# A nanobody interface on a cupin domain-containing protein

## The site and the starting interface

The most distinctive feature of this site was a single histidine, set in a loop near the amino-terminal end of the target, on which three residues of the starting nanobody converged. The target was a cupin domain-containing protein from *Chromobacterium*; cupins share a conserved β-barrel fold. Nothing described here was made or tested in a laboratory: the structures and the effects on binding are all computed.

Target sequence: MGRQRLPPGHAGCPFHSHALADELFYSLSCRGVFRYGDQVCEVGPGDCLCCPAGTGVAHQLANPFDEDLVYLGAGANHPHEVCLHPDSGKTLVRSLHRVGYLHEAPHMDGEPERPKIFELLK

Starting nanobody sequence: QVQLVESGGGLVRTGGSLRLSCAASGSGIYIYSAKWYRQAPGLQREWIATIYDDGRTFYASSVEGRFTGSRENEETVYLYLNNLEPEDTAVYYCEVLDLFEFRYYWGQGTQVTVSS

The two are predicted to dock like this:
């Protein structure tokens, strides 16, 4: 759990969802806005924002107001986490230290017709 | 494991310049954003600059045109302080957000002192 601060005009992490980590935000001071799925609401001191893992519903905090938004953030740190970013279409894979576009393909598409392991027989 | 270190502060005269450094060390860190704050004795901490991994930069009006942020690499950002004034005297802090862990780190700060 850590104390974070968003200056005016700033947003937190890009709009995203976690496959594994639940996240919790607890607002301490001033005002902000919270986007959850297709909804946006204002947040203020004492509000608790829960973002369960695995739902596919993305979230983001931002501060369109003129004072710092101060809040506590908490979440599990899963080494094999996958984050989806619906606004850009990007996928982050934590264990691979990669962020990029995941393009769907049939499982065998592009695989050798003869598996290469048979080329290594002696 | 991750350590964040601000450096480059010191004593300078009015009109002088400094380059502050914010360097993260530890395996796997990737600075997504670096926010610079400063705190003068007895005052509230003030946001002054934000540097993103894509090169976008944002500045508080109190420093715009005088301070410039840049990203050196995945683990290091700089803040160039130009045309320094006595009112810029403060401890300067860097808050970084690591992209892959989604974790925030703070350093111990670096002192900037501007004499007349």

Numbering is sequential along each chain and does not follow an antibody scheme. The histidine is the target's H10. In the starting model the binder's K35 (CDR1) and W47 (framework) packed against it and against P7 of the target, while T50 (CDR2) both packed on it and hydrogen-bonded to it. The binder's Y32 (CDR1) lay on P14, and its framework residue Y37 on R5. CDR3 covered the rest: L97 met C13, L99 met L92, F100 met L92, H97 and R98, E101 hydrogen-bonded to N77, F102 reached C13, H16, H18, C83 and L92, and Y104 rested on Q4. This design was the first running best.

## CDR3 across the target's strands

It is a pair of CDR3 mutations, F100L and F102W, whose predicted consequences for binding are reported first: binding worsened, and the running best was kept. F100 had packed on the target's L92, H97 and R98, with its backbone hydrogen-bonded to R94; F102 had filled the space around C13, H16, H18, C83 and L92. The model placed neither new side chain dependably. Leucine lacks the flat ring of phenylalanine and tryptophan is bulkier, so either change may have disturbed the packing, and the two cannot be separated.

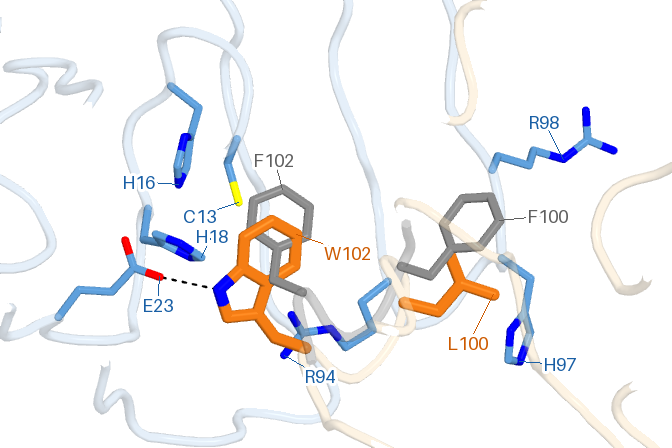
Close-up of F100L and F102W near the target's H16, H18, R94 and H97, with old side chains in gray, new ones in orange and target residues in blue. These views use one predicted model apiece and draw its polar contacts as dashes; the text counts only contacts that most of the models share.

G28A, L97M and F100L: a worse binder, by prediction, and none of the three was carried forward. G28, in CDR1, had only grazed the target's H97, whereas L97 had packed on C13 and F100 on L92, H97 and R98. None of the replacements settled into a position that could be trusted. The loss of the ring at position 100 is a plausible contributor, but this mutant did not isolate it.

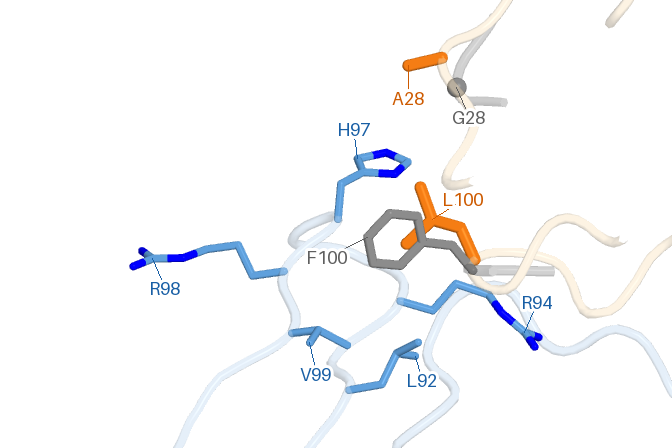
Close-up of F100L and G28A near the target's L92, R94, H97 and R98.

In terms of predicted binding, the mutant carrying L97I and Y104R was a step backward from the running best, which stayed unchanged. L97 had packed on the target's C13, and Y104, near the end of CDR3, on Q4. Neither new contact could be read with confidence. Arginine brings a positive charge and gives up tyrosine's ring, which may have suited the surface around Q4 poorly, given that the target's R5 lies close by in sequence.

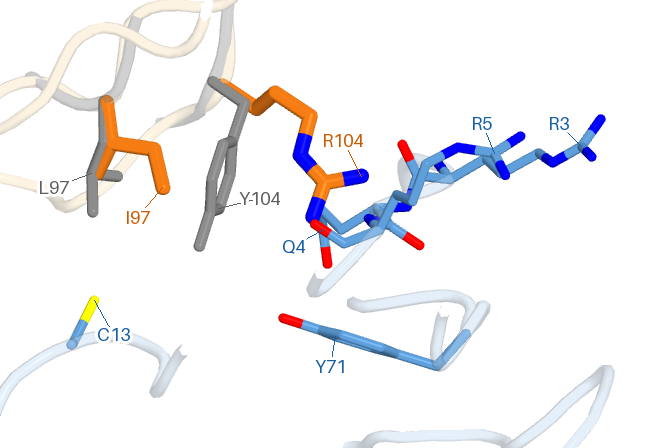
Close-up of Y104R and L97I near the target's Q4, R5 and C13, with the variant laid onto the earlier design's pose.

## CDR2 beside the G9–H10 loop

With F58R and E101N in place, the binder appeared in the model to outbind the running best by a wide margin, and both mutations were carried forward. F58, in CDR2, had made no steady contact with the target. R58 packed on G9 and H10, and its side chain hydrogen-bonded to the backbone of G9. At position 101 the hydrogen bond to N77 gave way to a glancing approach to N77 and R94, and F102 no longer packed on H16. The new contacts at R58 probably outweighed these losses, since arginine is long and polar enough to engage an exposed backbone, although the mutations were not tried apart.

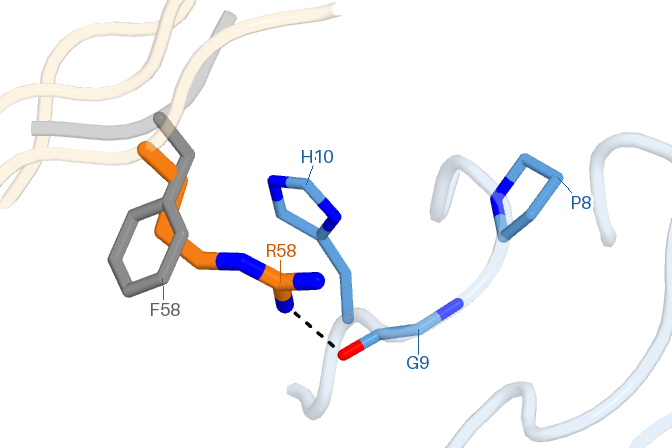
Close-up of F58R near the target's P8, G9 and H10.

## Charge in CDR3

The modeled complex suggested that N101E with F102R, versus the running best, tightened binding to the target, and both mutations were kept. N101 had only brushed the target's N77 and R94; E101, the starting residue restored, formed a salt bridge with R94. F102 had packed on H18 and C83, whereas R102 hydrogen-bonded to H16. The packing of Y32 on P14 was lost. Polar and charged partners now faced one another, which may account for the predicted gain, though the share of each mutation is unknown.

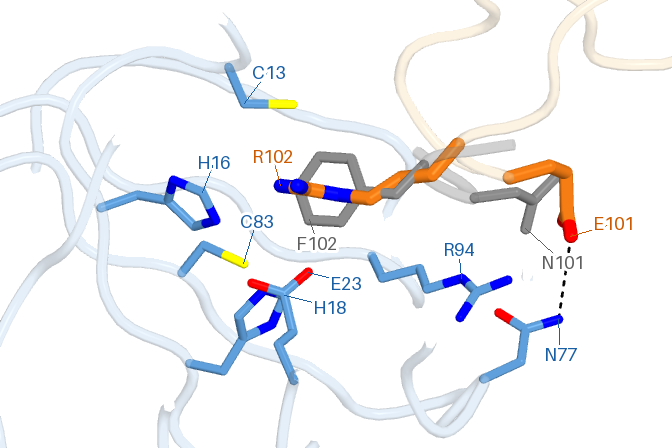
Close-up of F102R and N101E near the target's H16, H18, E23 and R94.

It is R58H together with F100L whose consequences for binding come next: in the prediction, binding worsened greatly, and the running best was retained. R58 had held the backbone of G9 through its side chain, and F100 had covered L92, H97 and R98. Both replacements were poorly placed in the model. Histidine is shorter than arginine and may not have kept the hold on G9, but F100L could equally have contributed.

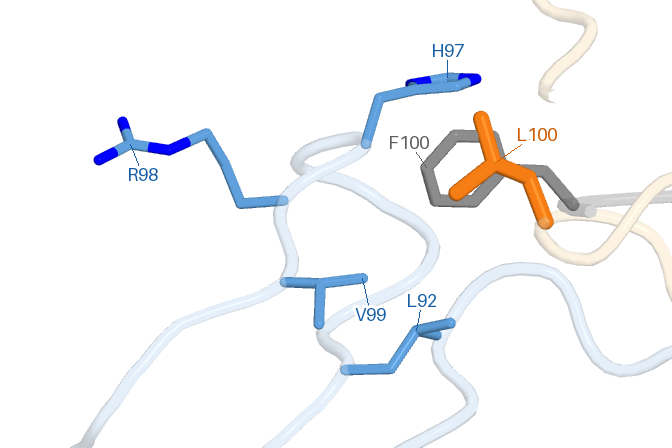
Close-up of F100L near the target's L92, H97, R98 and V99.

## CDR1 and the C13–P14 corner

Y32W, L97F and Y104F: a better binder, according to the model, and all three mutations entered the running best. Y32 had come only lightly near the target's C13 and P14, while W32 packed on both. L97 had lacked a steady contact in the running best, and F97 packed on C13. F104 still packed on Q4 but gave up the hydrogen bond that Y104 had made there. Larger aromatic surfaces at positions 32 and 97 are the likeliest source of the gain, without any one mutation being singled out.

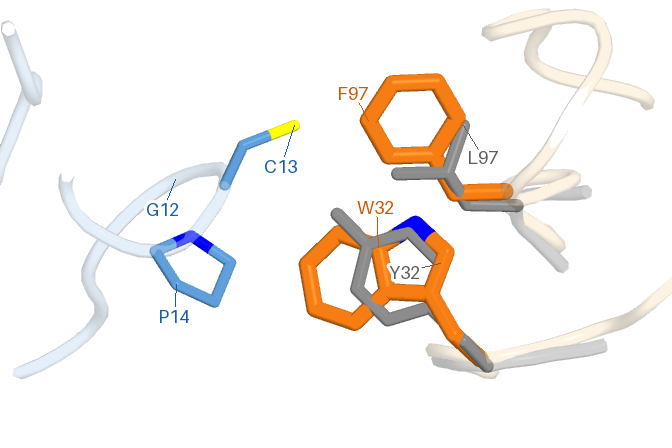
Close-up of Y32W and L97F near the target's G12, C13 and P14.

In terms of predicted binding, W32Y with R58F was a large step backward from the running best, and neither mutation was kept. Each restored a starting residue. W32 had packed on C13 and P14, and R58 had packed on G9 and H10 while hydrogen-bonding to the backbone of G9; the replacements had no reliable placement. Phenylalanine cannot make that side-chain hydrogen bond, which probably mattered, though the smaller ring at position 32 may also have done harm.

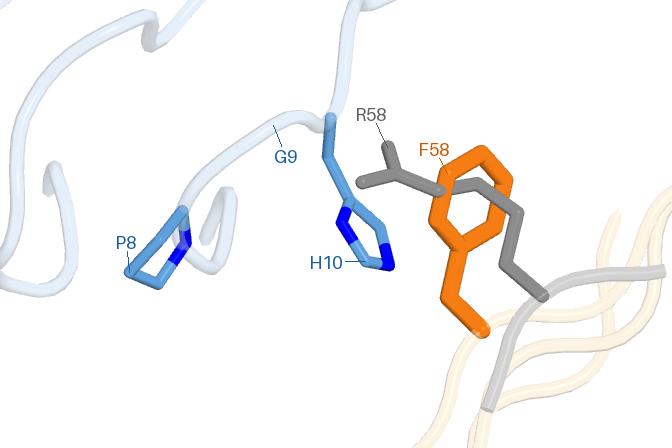
Close-up of R58F near the target's P8, G9 and H10.

## The middle of CDR3

With R102I and R103Y in place, the binder appeared in the model to underperform the running best severely, and the running best stood. R102 had by now hydrogen-bonded to the target's H16, packed on H18 and formed a salt bridge with E23. I102 instead lay lightly against M1, N77 and R94. Position 103 skimmed N77 both before and after, and K35 lost its packing on H10. Isoleucine has no charge to offer E23, a likely part of the loss.

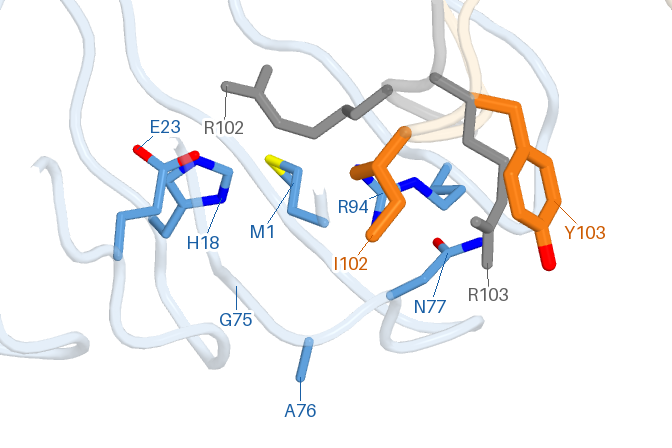
Close-up of R102I and R103Y near the target's M1, H18, E23, N77 and R94.

The modeled complex suggested that Y30S, L99N and E101D, versus the running best, loosened binding to the target markedly; all three were dropped. Y30, in CDR1, had no steady contact to lose. L99 had packed on L92 and V99, and E101 had paired with R94 while its backbone hydrogen-bonded to N77. The new side chains were not confidently placed. Asparagine is polar and would be expected to suit the nonpolar L92 and V99 poorly, but the shorter acid at position 101 also remains a candidate.

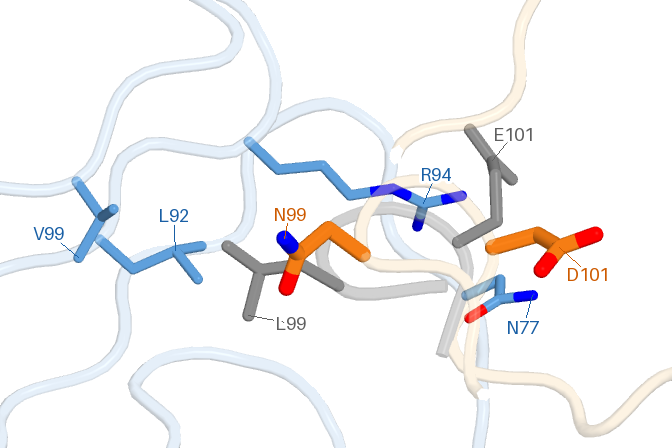
Close-up of L99N and E101D near the target's N77, L92, R94 and V99, with the variant laid onto the earlier design's pose.

It is G28Q and F100N whose effects on binding are reported here: predicted binding worsened greatly, and the running best was unchanged. The backbone of G28 had hydrogen-bonded to the target's H97, and F100 had packed on L92, R94, H97 and R98. The model gave no trustworthy position for either replacement. Asparagine is small and polar where phenylalanine had offered a broad nonpolar face, a probable cost that the added side chain at position 28 may have compounded.

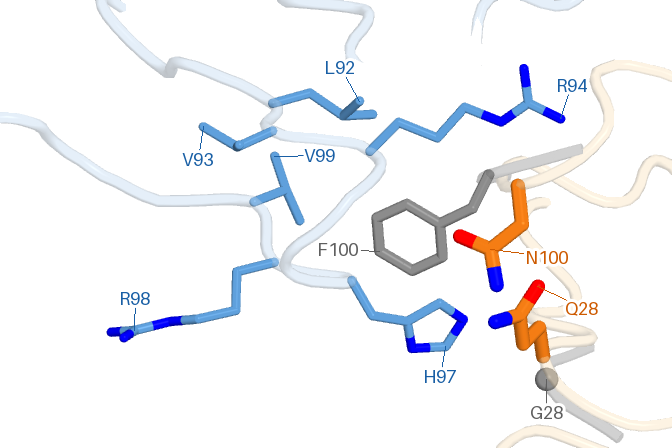
Close-up of F100N and G28Q near the target's L92, R94, H97 and R98, with the variant laid onto the earlier design's pose.

## The Q4 edge

R58F and F104Y: a much worse binder, by prediction, and the running best was kept. F58 lost all steady contact with the target, including the hydrogen bond to the backbone of G9. Y104 still packed on Q4, as F104 had. Elsewhere W32 gained packing on G12, while L99 lost its packing on V99. The vanished contacts at position 58 offer the simplest explanation, though F104Y was not tested alone.

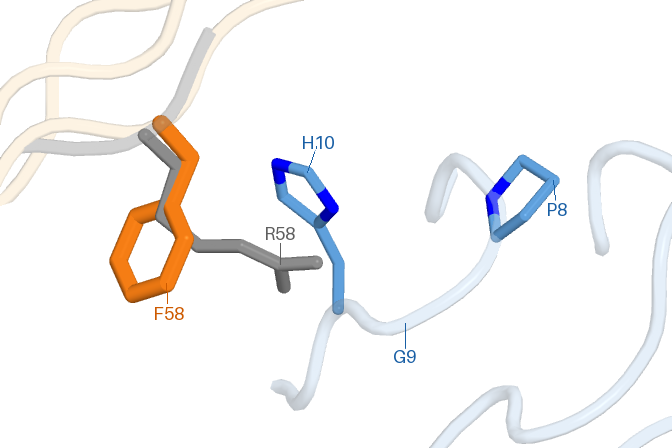
Close-up of R58F near the target's P8, G9 and H10.

In terms of predicted binding, E101Q with F104I was neither a gain nor a loss relative to the running best, and neither mutation was adopted. Q101 kept the backbone hydrogen bond to N77 but, being uncharged, lost the salt bridge with R94. I104 packed on Q4 as F104 had. The salt bridge may therefore have contributed little, unless the second mutation compensated for its loss.

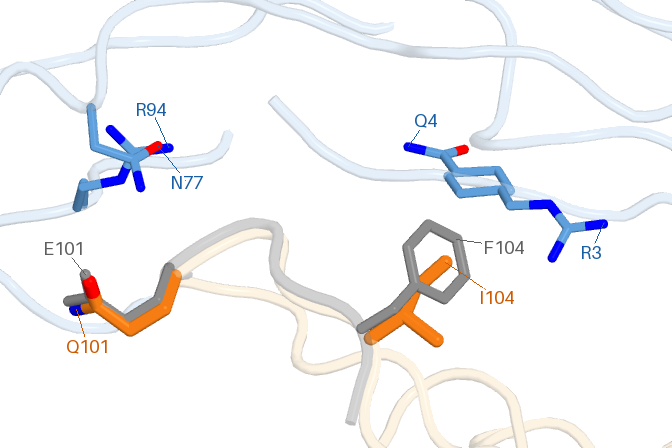
Close-up of E101Q and F104I near the target's Q4, N77 and R94.

With Y30E and F104L in place, the binder appeared in the model to underperform the running best by a large margin, and both mutations were discarded. Y30 had made no steady contact, and F104 had packed on Q4; neither replacement was placed with confidence. The contacts do not explain the size of this loss, particularly as another aliphatic residue, isoleucine, had been accommodated at position 104.

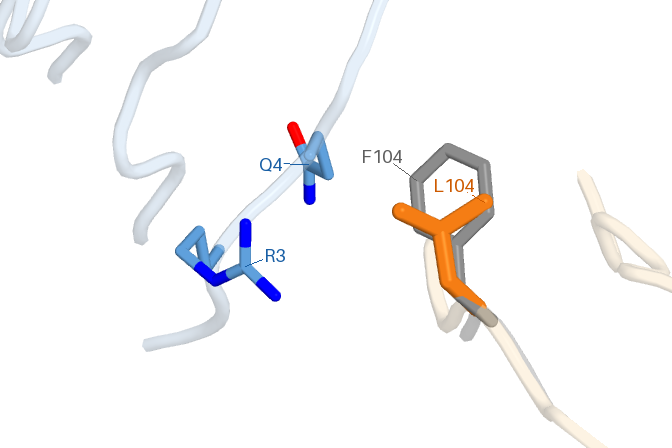
Close-up of F104L near the target's R3 and Q4, with the variant laid onto the earlier design's pose.

## Anchors in CDR1 and CDR3

The modeled complex suggested that K35T with F100H, versus the running best, loosened binding to the target severely, and the running best remained in place. K35 had packed on P7 and H10, and F100 on L92, R94, H97 and R98. Neither new side chain had a dependable position. Threonine is much shorter than lysine and may not have reached P7 and H10, while histidine is more polar than phenylalanine; either could have contributed.

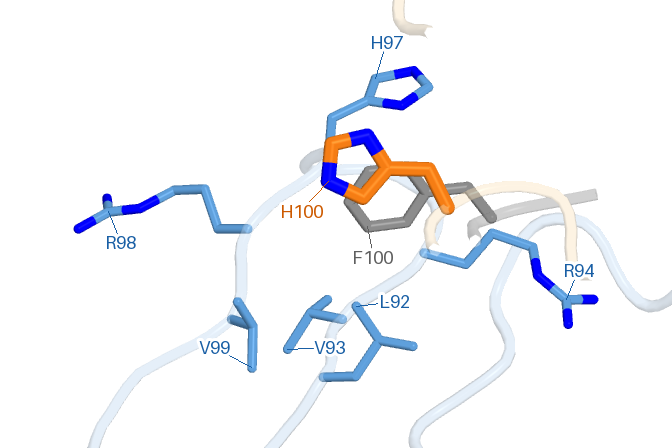
Close-up of F100H near the target's L92, R94, H97 and R98.

It is W32F and F100N whose consequences for binding are described next: in the prediction, binding worsened greatly, and neither mutation was carried forward. W32 had packed on C13 and P14, and F100 on L92, R94, H97 and R98. The replacements could not be located reliably. Phenylalanine keeps an aromatic ring but offers less surface than tryptophan, and asparagine offers no ring at all, so both positions may have lost cover.

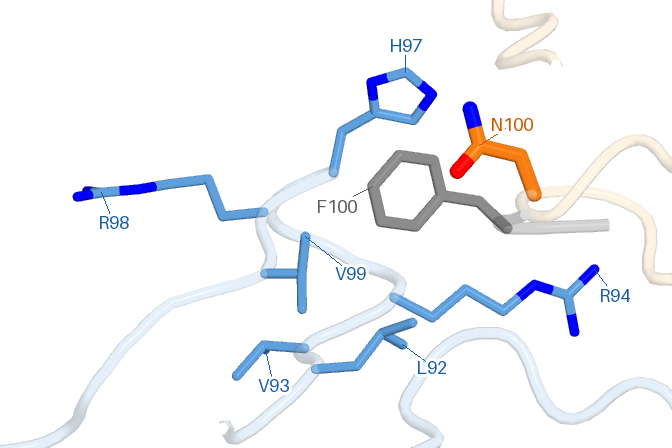
Close-up of F100N near the target's L92, R94, H97 and R98, with the variant laid onto the earlier design's pose.

## The final design

The overall best was the mutant that introduced Y32W, L97F and Y104F, built on the earlier F58R and F102R, with E101 restored. It was predicted to bind far better than the starting design, although its modeled interface carried only moderate confidence.

Final nanobody sequence: QVQLVESGGGLVRTGGSLRLSCAASGSGIYIWSAKWYRQAPGLQREWIATIYDDGRTRYASSVEGRFTGSRENEETVYLYLNNLEPEDTAVYYCEVFDLFERRFYWGQGTQVTVSS

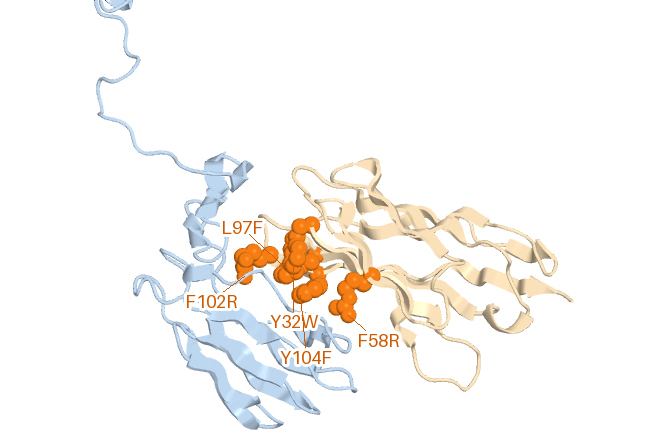
The whole final complex, with the target in pale blue, the binder in pale orange and the side chains that differ from the start as orange spheres.

## What this target wants from a binder

The predictions favor a long, polar side chain at binder position 58, where arginine reached G9 and H10. Both mutants that returned this position to phenylalanine were predicted to be far worse, as was the one that introduced histidine, though each carried a second mutation. Beside it, K35, W47 and T50 surrounded H10 throughout most of the series; of these only K35 was varied, and its shortening to threonine coincided with a large predicted loss.

At position 100 a large, nonpolar aromatic residue appears best suited to L92, R94, H97 and R98. Leucine, asparagine and histidine all accompanied predicted losses, never in isolation. Position 99 probably needs a nonpolar side chain against L92 and V99. Tryptophan at position 32 and phenylalanine at position 97 suited the C13–P14 corner, and smaller rings at position 32 are best avoided.

Arginine at position 102 matched H16, H18 and E23, whereas isoleucine there coincided with a severe loss. Position 101 was more forgiving: glutamine in place of glutamate cost nothing overall, so the pairing with R94 seems useful rather than essential. At position 104 phenylalanine and isoleucine both packed on Q4, while the mutants with arginine or leucine fared worse for reasons that remain uncertain. In short, the predictions favor broad nonpolar cover over L92 and C13, arginines directed at G9 and E23, and caution toward small or polar replacements at the aromatic positions.